# Antibody replacements against Staphylococcus TsaE

The binder, an antibody Fv, covers a patch of strands and loops on Staphylococcus TsaE, a tRNA threonylcarbamoyladenosine biosynthesis protein. This surface mixes charged, polar and hydrophobic side chains.

Target: MRIKNIAEMQRFANLLTPLLKAQDVLLLDGDLGAGKTTLSQFIGKALGVKRHISSPTFNIIKSYKGDTLKFHHMDCYRLENSDEDLGFDEFFNDYAVTVVEWSTFIKDYLPDAFLKINIKVINEDEREIELEAKGQHFEEIKEQIIHV

Starting design: VH: EVQLVESGAEVKKPGASVKVSCKASGYTFTDYYMHWVRQAPGQRLEWMGWIDPYDGDTKYSQKFQDRVTITRDTSASTAYMELSSLRSEDTAIYYCARDADTTPRGFVEYEDDYIAYWGQGTLVTVSS VL: QSALTQPASVSGSPGQSITISCTGTSSEVGNLIFVSWFQQHPGKAPKLMLYDVSKRASGVSSRFSGSKSGNTASLTISGLQAEDEADYYCSSPARGGGEVFGGGTKLTVL

Co-folded model of the target and the binder:
């Protein structure tokens, strides 16, 4: 699906977020500067996070509280050459939505079910989003978003 | 040590405005939300609003949104609450209160937002 | 009218246990997973006792415990002491980013 500007990225997050529930995991994939952190911020805000959502690159994980559930923001960029298990399952199994940037660096620790959001840069303002669902819950989310 | 020190008691006439200050120390002022909560004599706590001191973003209670303004001065580590068009029922103790500490735990940073620290309170008396 | 309802008062004798309830009365406060409890003695600022339903703030006695069932959170004080006599408030985040306080409960220790 085509995203023409930042306002459409926010609308995408606002369409997605009401369909999410506890223990849902979203994987954000794309090159540096593709908009992964921007999308993470919109998702967190839509979940009711009151704090500034910033890249957890130094901390790997920042855990926030939304209106009714937690929001875990993971940035695995610094784990490119690591195979260490940092206890990721604690966060995936929490009463929370977890968003993972650079998830390929922890592919061996990913849960059985997730929604992968691939962000491709078209030009300065435009992005293309491709959804990859694993598990029935996320296949249903994907189908609802595509038909909007 | 986290400390929130509020300005002194005030006596105001109906129709005036009051601006209460809350000077913070012992932490990085811009890292934590600041709440304002009031309590009329013998009454319950009423949440008025919060400010994110980092960017000045605010949220106000529907009851107070037409009369309250919450601001901050980051260079002075101070939050302010201004209540306009005062009435006798605005006689209350006004508290500033801060969100919970950020809790680093190895590679995880927990951004808790429950109210954890309170100022000593500022009595504002509105009388004619 | 608050979206969190508490009993106006409760009482108990030294050594007994008491429970103070906090019930969500609208969807505004959601499922109450982030409930906090505050103790307030006369003339003093509120003091945080519990957060996230059941977690004790630093320095709070294990006599204070919290739980929730459905749309009701509970503060339980065991081994009541005279110093526990105070007002107790629950609070919760509200949808849209605000906060809500319950009406408060006066605890009397006989």
């Amino acid at each position: 699906m085509r995203i023409k500007n930042i306002a459409e990225m926010q609308r995408f997050a606002n369409l997605l977020t009401p369909l999410l529930k506890a223990q849902d995991v979203l994987l954000l994939d794309g090159d540096l500067g593709a908009g992964k952190t921007t999308l993470s911020q919109f998702i967190g805000k839509a979940l009711g996070v009151k704090r500034h959502i910033s890249s957890p690159t130094f901390n790997i994980i920042k855990s926030y509280k939304g209106d009714t559930l937690k929001f875990h923001h993971m940035d695995c960029y610094r784990l490119e050459n690591s195979d260490e298990d940092l206890g990721f399952d604690e966060f995936f199994n929490d009463y929370a939505v977890t968003v993972v940037e650079w998830s390929t660096f922890i592919k061996d620790y990913l849960p059985d079910a997730f929604l992968k959001i691939n962000i491709k840069v078209i030009n300065e303002d435009e992005r293309e989003i491709e959804l990859e669902a694993k598990g029935q819950h996320f296949e249903e989310i994907k189908e609802q978003i595509i038909h909007v | 040590e986290v400390q929130l020190v509020e300005s002194g008691a005030e006596v105001k006439k109906p129709g005036a405005s009051v601006k209460v200050s809350c000077k913070a120390s012992g932490y990085t002022f811009t890292d934590y939300y600041m709440h304002w909560v009031r309590q009329a004599p013998g009454q319950r706590l009423e949440w008025m609003g919060w400010i994110d001191p980092y960017d000045g973003d605010t949220k106000y209670s529907q009851k107070f949104q037409d009369r309250v303004t919450i601001t901050r001065d980051t260079s002075a580590s101070t939050a302010y609450m201004e209540l306009s068009s005062l009435r006798s029922e605005d006689t209350a103790i006004y508290y500033c209160a801060r969100d919970a500490d950020t809790t680093p735990r190895g590679f995880v940073e927990y951004e808790d937002d429950y109210i954890a620290y309170w100022g000593q309170g500022t009595l504002v008396t509105v009388s004619s | 009218q608050s979206a969190l309802t508490q009993p106006a008062s409760v009482s108990g004798s030294p050594g007994q246990s008491i429970t103070i309830s906090c019930t969500g009365t609208s969807s505004e406060v959601g499922n109450l997973i982030f409930v906090s409890w505050f103790q307030q003695h006369p003339g003093k600022a509120p003091k945080l006792m519990l957060y996230d339903v059941s977690k004790r703030a630093s320095g709070v006695s294990s006599r204070f415990s919290g739980s929730k069932s459905g749309n009701t959170a509970s503060l339980t004080i065991s081994g009541l002491q005279a110093e526990d006599e105070a007002d107790y408030y629950c609070s919760s985040p509200a949808r849209g980013g605000g906060e809500v306080f319950g009406g408060g409960t006066k605890l009397t220790v006989l």

All structures and binding changes here are computed, and none is confirmed by measurement. Each round modifies the best design so far, called the template. Binder residues are marked heavy or light and numbered sequentially along each chain; other residues belong to the target.

## Round 1: light R95I

Q: Does R to I at light position 95 make a stronger predicted binder or a weaker one?

A: A stronger one, which becomes the template. Both side chains rest against target T68 from CDR-L3. Isoleucine may suit this contact because it packs without bringing a charge.

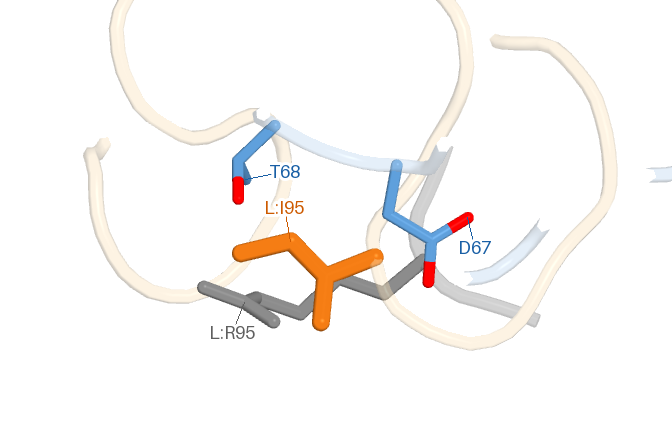
Light R95I near target D67 and T68, with the old side chain gray, the new one orange and target residues blue. The close-ups each come from a single predicted structure, whose polar contacts are dashed; only those that persist from model to model count as bonds in the text.

## Round 2: light F34D

Q: What does F to D at light position 34 do to predicted affinity?

A: It lowers it sharply, so the template stays. In CDR-L1, the phenylalanine lies against target K65, L69 and K70. Aspartate forms a salt bridge with K65 but loses the other two, and light I95 leaves T68. One charge pair apparently cannot replace broad packing.

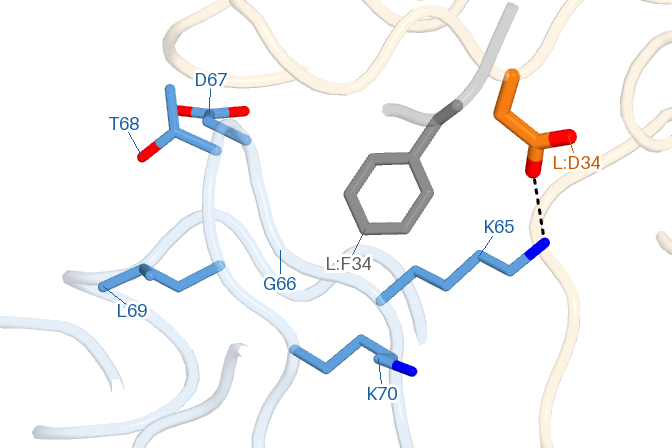
Light F34D beside target K65 through K70.

## Round 3: heavy E109Y, light I95R

Q: True or false: E to Y at heavy position 109, with I to R at light position 95, favors binding.

A: False; predicted binding is far worse, and both are dropped. In CDR-H3, tyrosine keeps the glutamate's packing on target N59 and K62 and its backbone hydrogen bonds with I61 and S63. Arginine still meets T68. These contacts do not explain the loss, though undoing round 1 may contribute.

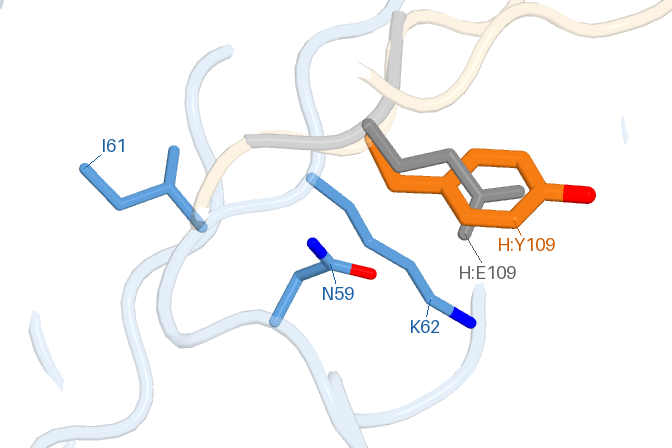
Heavy E109Y with target N59, I61 and K62.

## Round 4: light F34I

Q: Would F to I at light position 34 be a step backward?

A: Yes, a large one in the prediction, so phenylalanine stays. Its contacts with target K65, L69 and K70 give way to a model too uncertain to read. Hydrophobicity alone seems insufficient here.

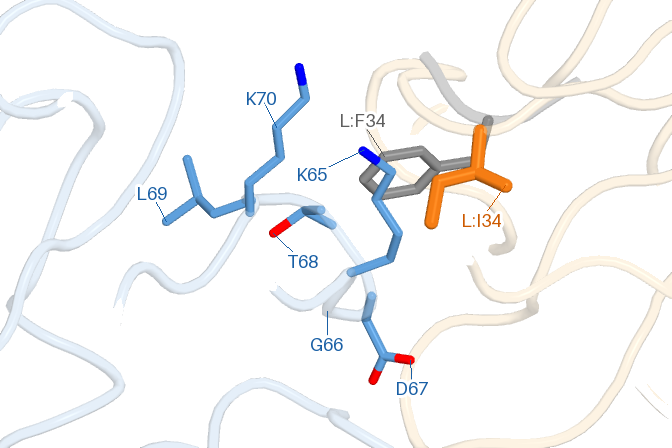
Light F34I alongside target K65 through K70.

## Round 5: heavy P104K

Q: What would you expect from P to K at heavy position 104?

A: Probably stronger binding, as modelled, and this becomes the template. The CDR-H3 proline has no consistent target contact, and lysine only grazes N59. Heavy G106 and F107 lose hydrogen bonds to N59 and I60, and heavy D113 loses its salt bridge with K50. The contacts leave the gain unexplained; removing proline may let the loop settle differently.

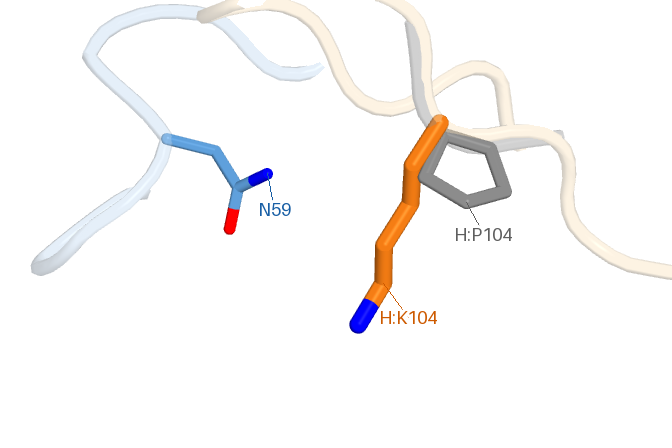
Heavy P104K near target N59.

## Round 6: heavy Y114W

Q: Is the design with Y to W at heavy position 114 a stronger binder or a weaker one?

A: A much weaker one, by prediction, and it is discarded. Tryptophan presses against target K65, which tyrosine only brushes. New bonds appear to K45, K50 and H52, but heavy F107 and Y110 stop packing on I61 and S63. The larger ring may push CDR-H3 out of position.

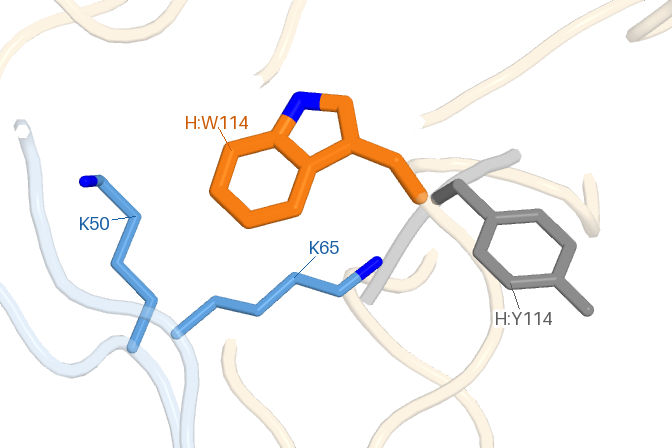
Heavy Y114W with target K50 and K65.

## Round 7: heavy Y33H, light A94Y

Q: What does Y to H at heavy position 33, with A to Y at light position 94, do to affinity?

A: It raises predicted affinity, and both enter the template. In CDR-H1, histidine preserves the packing on target K50 and the hydrogen bond to its backbone. Light 94 still only skims D67. Heavy D113 regains its K50 salt bridge but stops packing on K65, while light E99 loses its bridge to K50. Neither replacement can be credited alone.

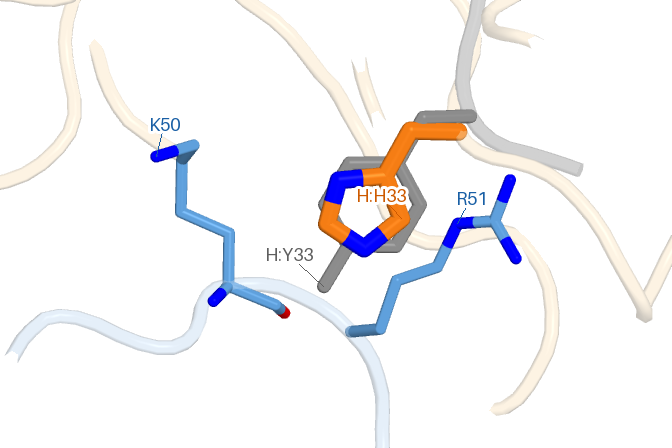
Heavy Y33H next to target K50 and R51.

## Round 8: heavy Y110S, light I33T

Q: True or false: Y to S at heavy position 110, with I to T at light position 33, favors binding.

A: False; computed binding falls steeply, and the template stands. Serine scarcely reaches target S63, where tyrosine packs. Threonine keeps isoleucine's contact with target Y95 and trades packing on T68 for a hydrogen bond to its backbone. Light N31 loses T68, and light K55 approaches the similarly charged K70. Reduced packing may matter, but either replacement could be responsible.

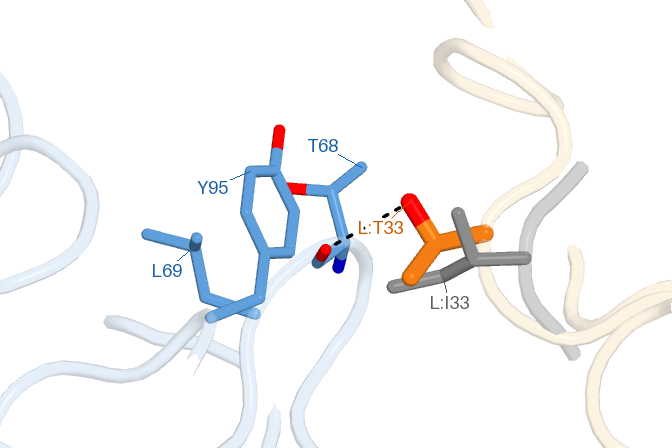
Light I33T with target T68, L69 and Y95.

## Round 9: light I33L

Q: Would I to L at light position 33 set the binder back?

A: No, predicted binding stands about still, and isoleucine is retained. Leucine keeps target Y95, although it and light N31 no longer pack on T68. That packing appears dispensable here.

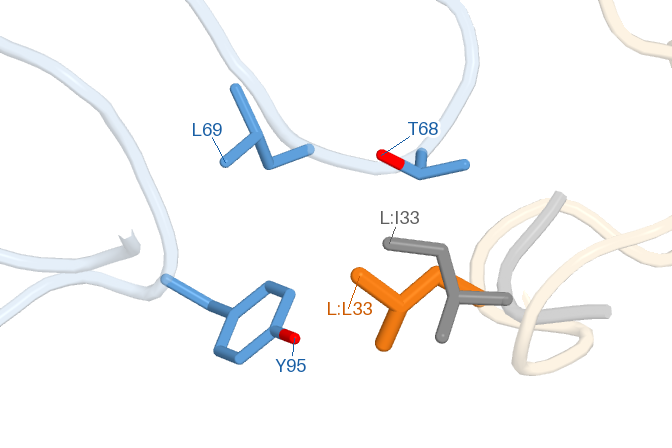
Light I33L near target T68, L69 and Y95.

## Round 10: heavy D113G

Q: What do you expect D to G at heavy position 113 to do to binding?

A: Probably weaken it, the model says, so aspartate stays. Its packing and salt bridge with target K50 vanish, leaving only faint contact with R51 and K65. Heavy D112 also loses its bridge to K65. These lysines seem to favor acidic partners, though glycine may also loosen the loop.

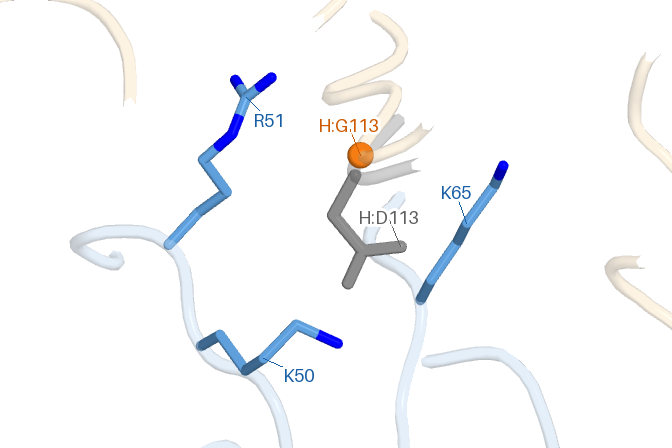
Heavy D113G with target K50, R51 and K65.

## Round 11: light F34L

Q: Which describes F to L at light position 34: stronger binding or weaker?

A: Weaker, as computed, so the template is unchanged. Leucine holds target K65 but misses L69 and K70, and several heavy-chain contacts with K50 and R51 disappear. It apparently cannot span the surface as the flat ring does.

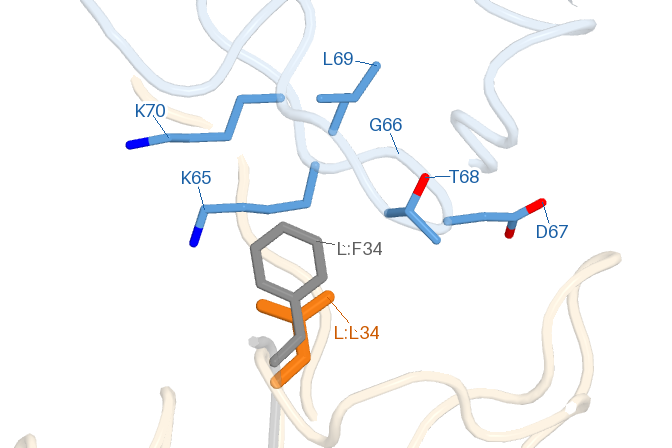
Light F34L beside target K65 through K70.

## Round 12: light I33M, light F34D

Q: What does I to M at light position 33, with F to D at light position 34, do to affinity?

A: It greatly lowers predicted affinity, and neither is kept. Methionine retains target T68 but loses Y95. Aspartate again bridges to K65 while giving up L69 and K70. Round 2 suggests that aspartate alone could account for the drop.

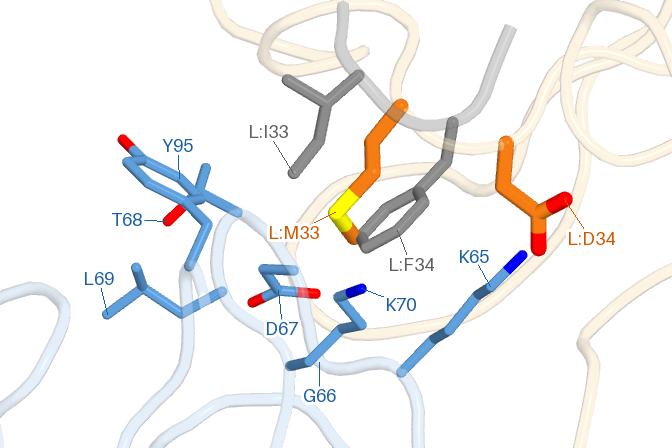
Light F34D and I33M with target K65 through K70 and Y95.

## Round 13: light Y94R

Q: True or false: Y to R at light position 94 favors binding.

A: False; predicted binding is about the same, and tyrosine stays. Both residues hardly reach target D67, so the added charge finds no salt bridge. A little packing on K50, D67 and T68 is lost elsewhere without evident cost.

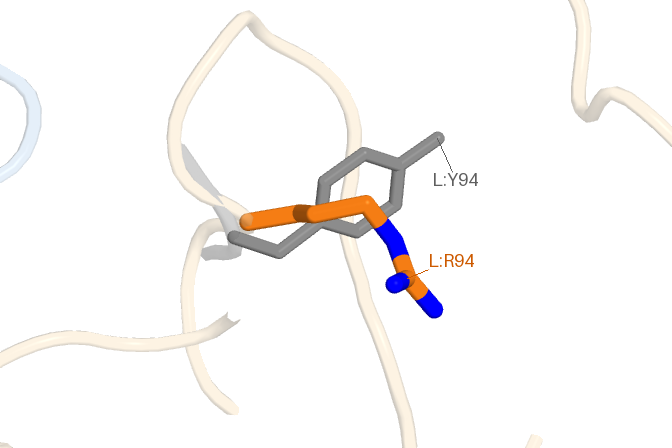
Light Y94R, with no target residue close enough to draw.

## Round 14: light F34L, light Y94F

Q: Would F to L at light position 34, with Y to F at light position 94, be a step backward?

A: Yes, modelled binding worsens, and both are dropped. Leucine again loses target L69 and K70, while light 94 shifts its glancing contact from D67 to K50. Light N31 also lets go of T68. The result resembles leucine alone, suggesting that the phenylalanine at 94 changes little.

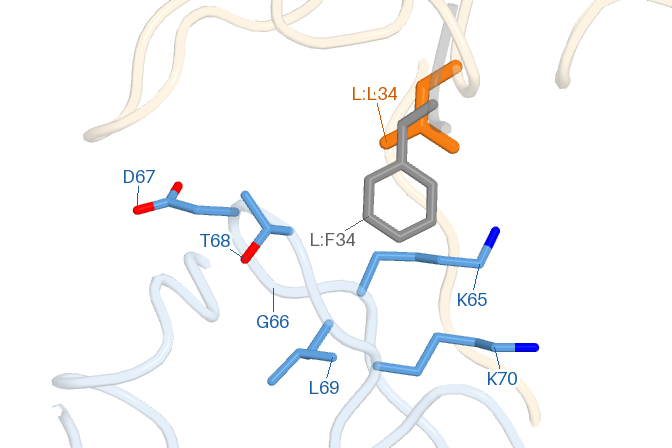
Light F34L next to target K65 through K70.

## What this target wants

The best design comes from round 7 and carries heavy Y33H and P104K with light A94Y and R95I. It is predicted to bind far better than the start, with a confidently modelled interface.

Final design: VH: EVQLVESGAEVKKPGASVKVSCKASGYTFTDYHMHWVRQAPGQRLEWMGWIDPYDGDTKYSQKFQDRVTITRDTSASTAYMELSSLRSEDTAIYYCARDADTTKRGFVEYEDDYIAYWGQGTLVTVSS VL: QSALTQPASVSGSPGQSITISCTGTSSEVGNLIFVSWFQQHPGKAPKLMLYDVSKRASGVSSRFSGSKSGNTASLTISGLQAEDEADYYCSSPYIGGGEVFGGGTKLTVL

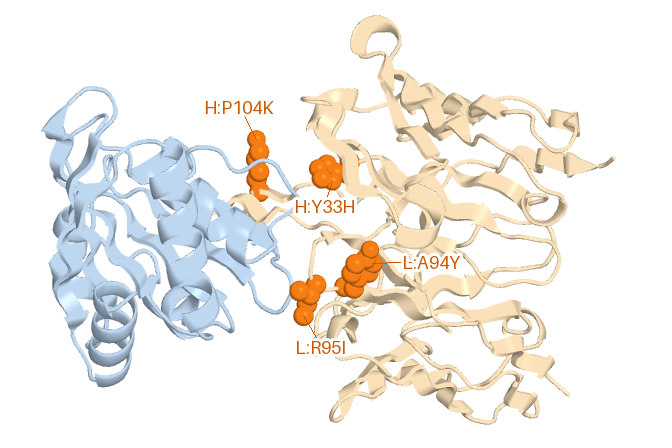
The final complex, with the target pale blue, the binder pale orange and side chains that differ from the start as orange spheres.

The predictions favor a CDR-H3 that pairs its backbone with target I61 and S63 through heavy F107, E109 and E111, while hydrophobic heavy F107 and V108 cover I60, I61, L86 and F91. Acidic side chains meet the basic residues: heavy D113 pairs with K50, heavy D99 and E111 with R51, and heavy D112 and light D52 with K65.

On the light chain, the predictions favor phenylalanine at 34 and isoleucine over arginine at 95. Light 33 accepts isoleucine or leucine against target Y95, and light 94 accepts tyrosine or arginine. They disfavor trading the light 34 ring for an aliphatic or acidic side chain, putting glycine at heavy 113, or enlarging heavy 114 to tryptophan.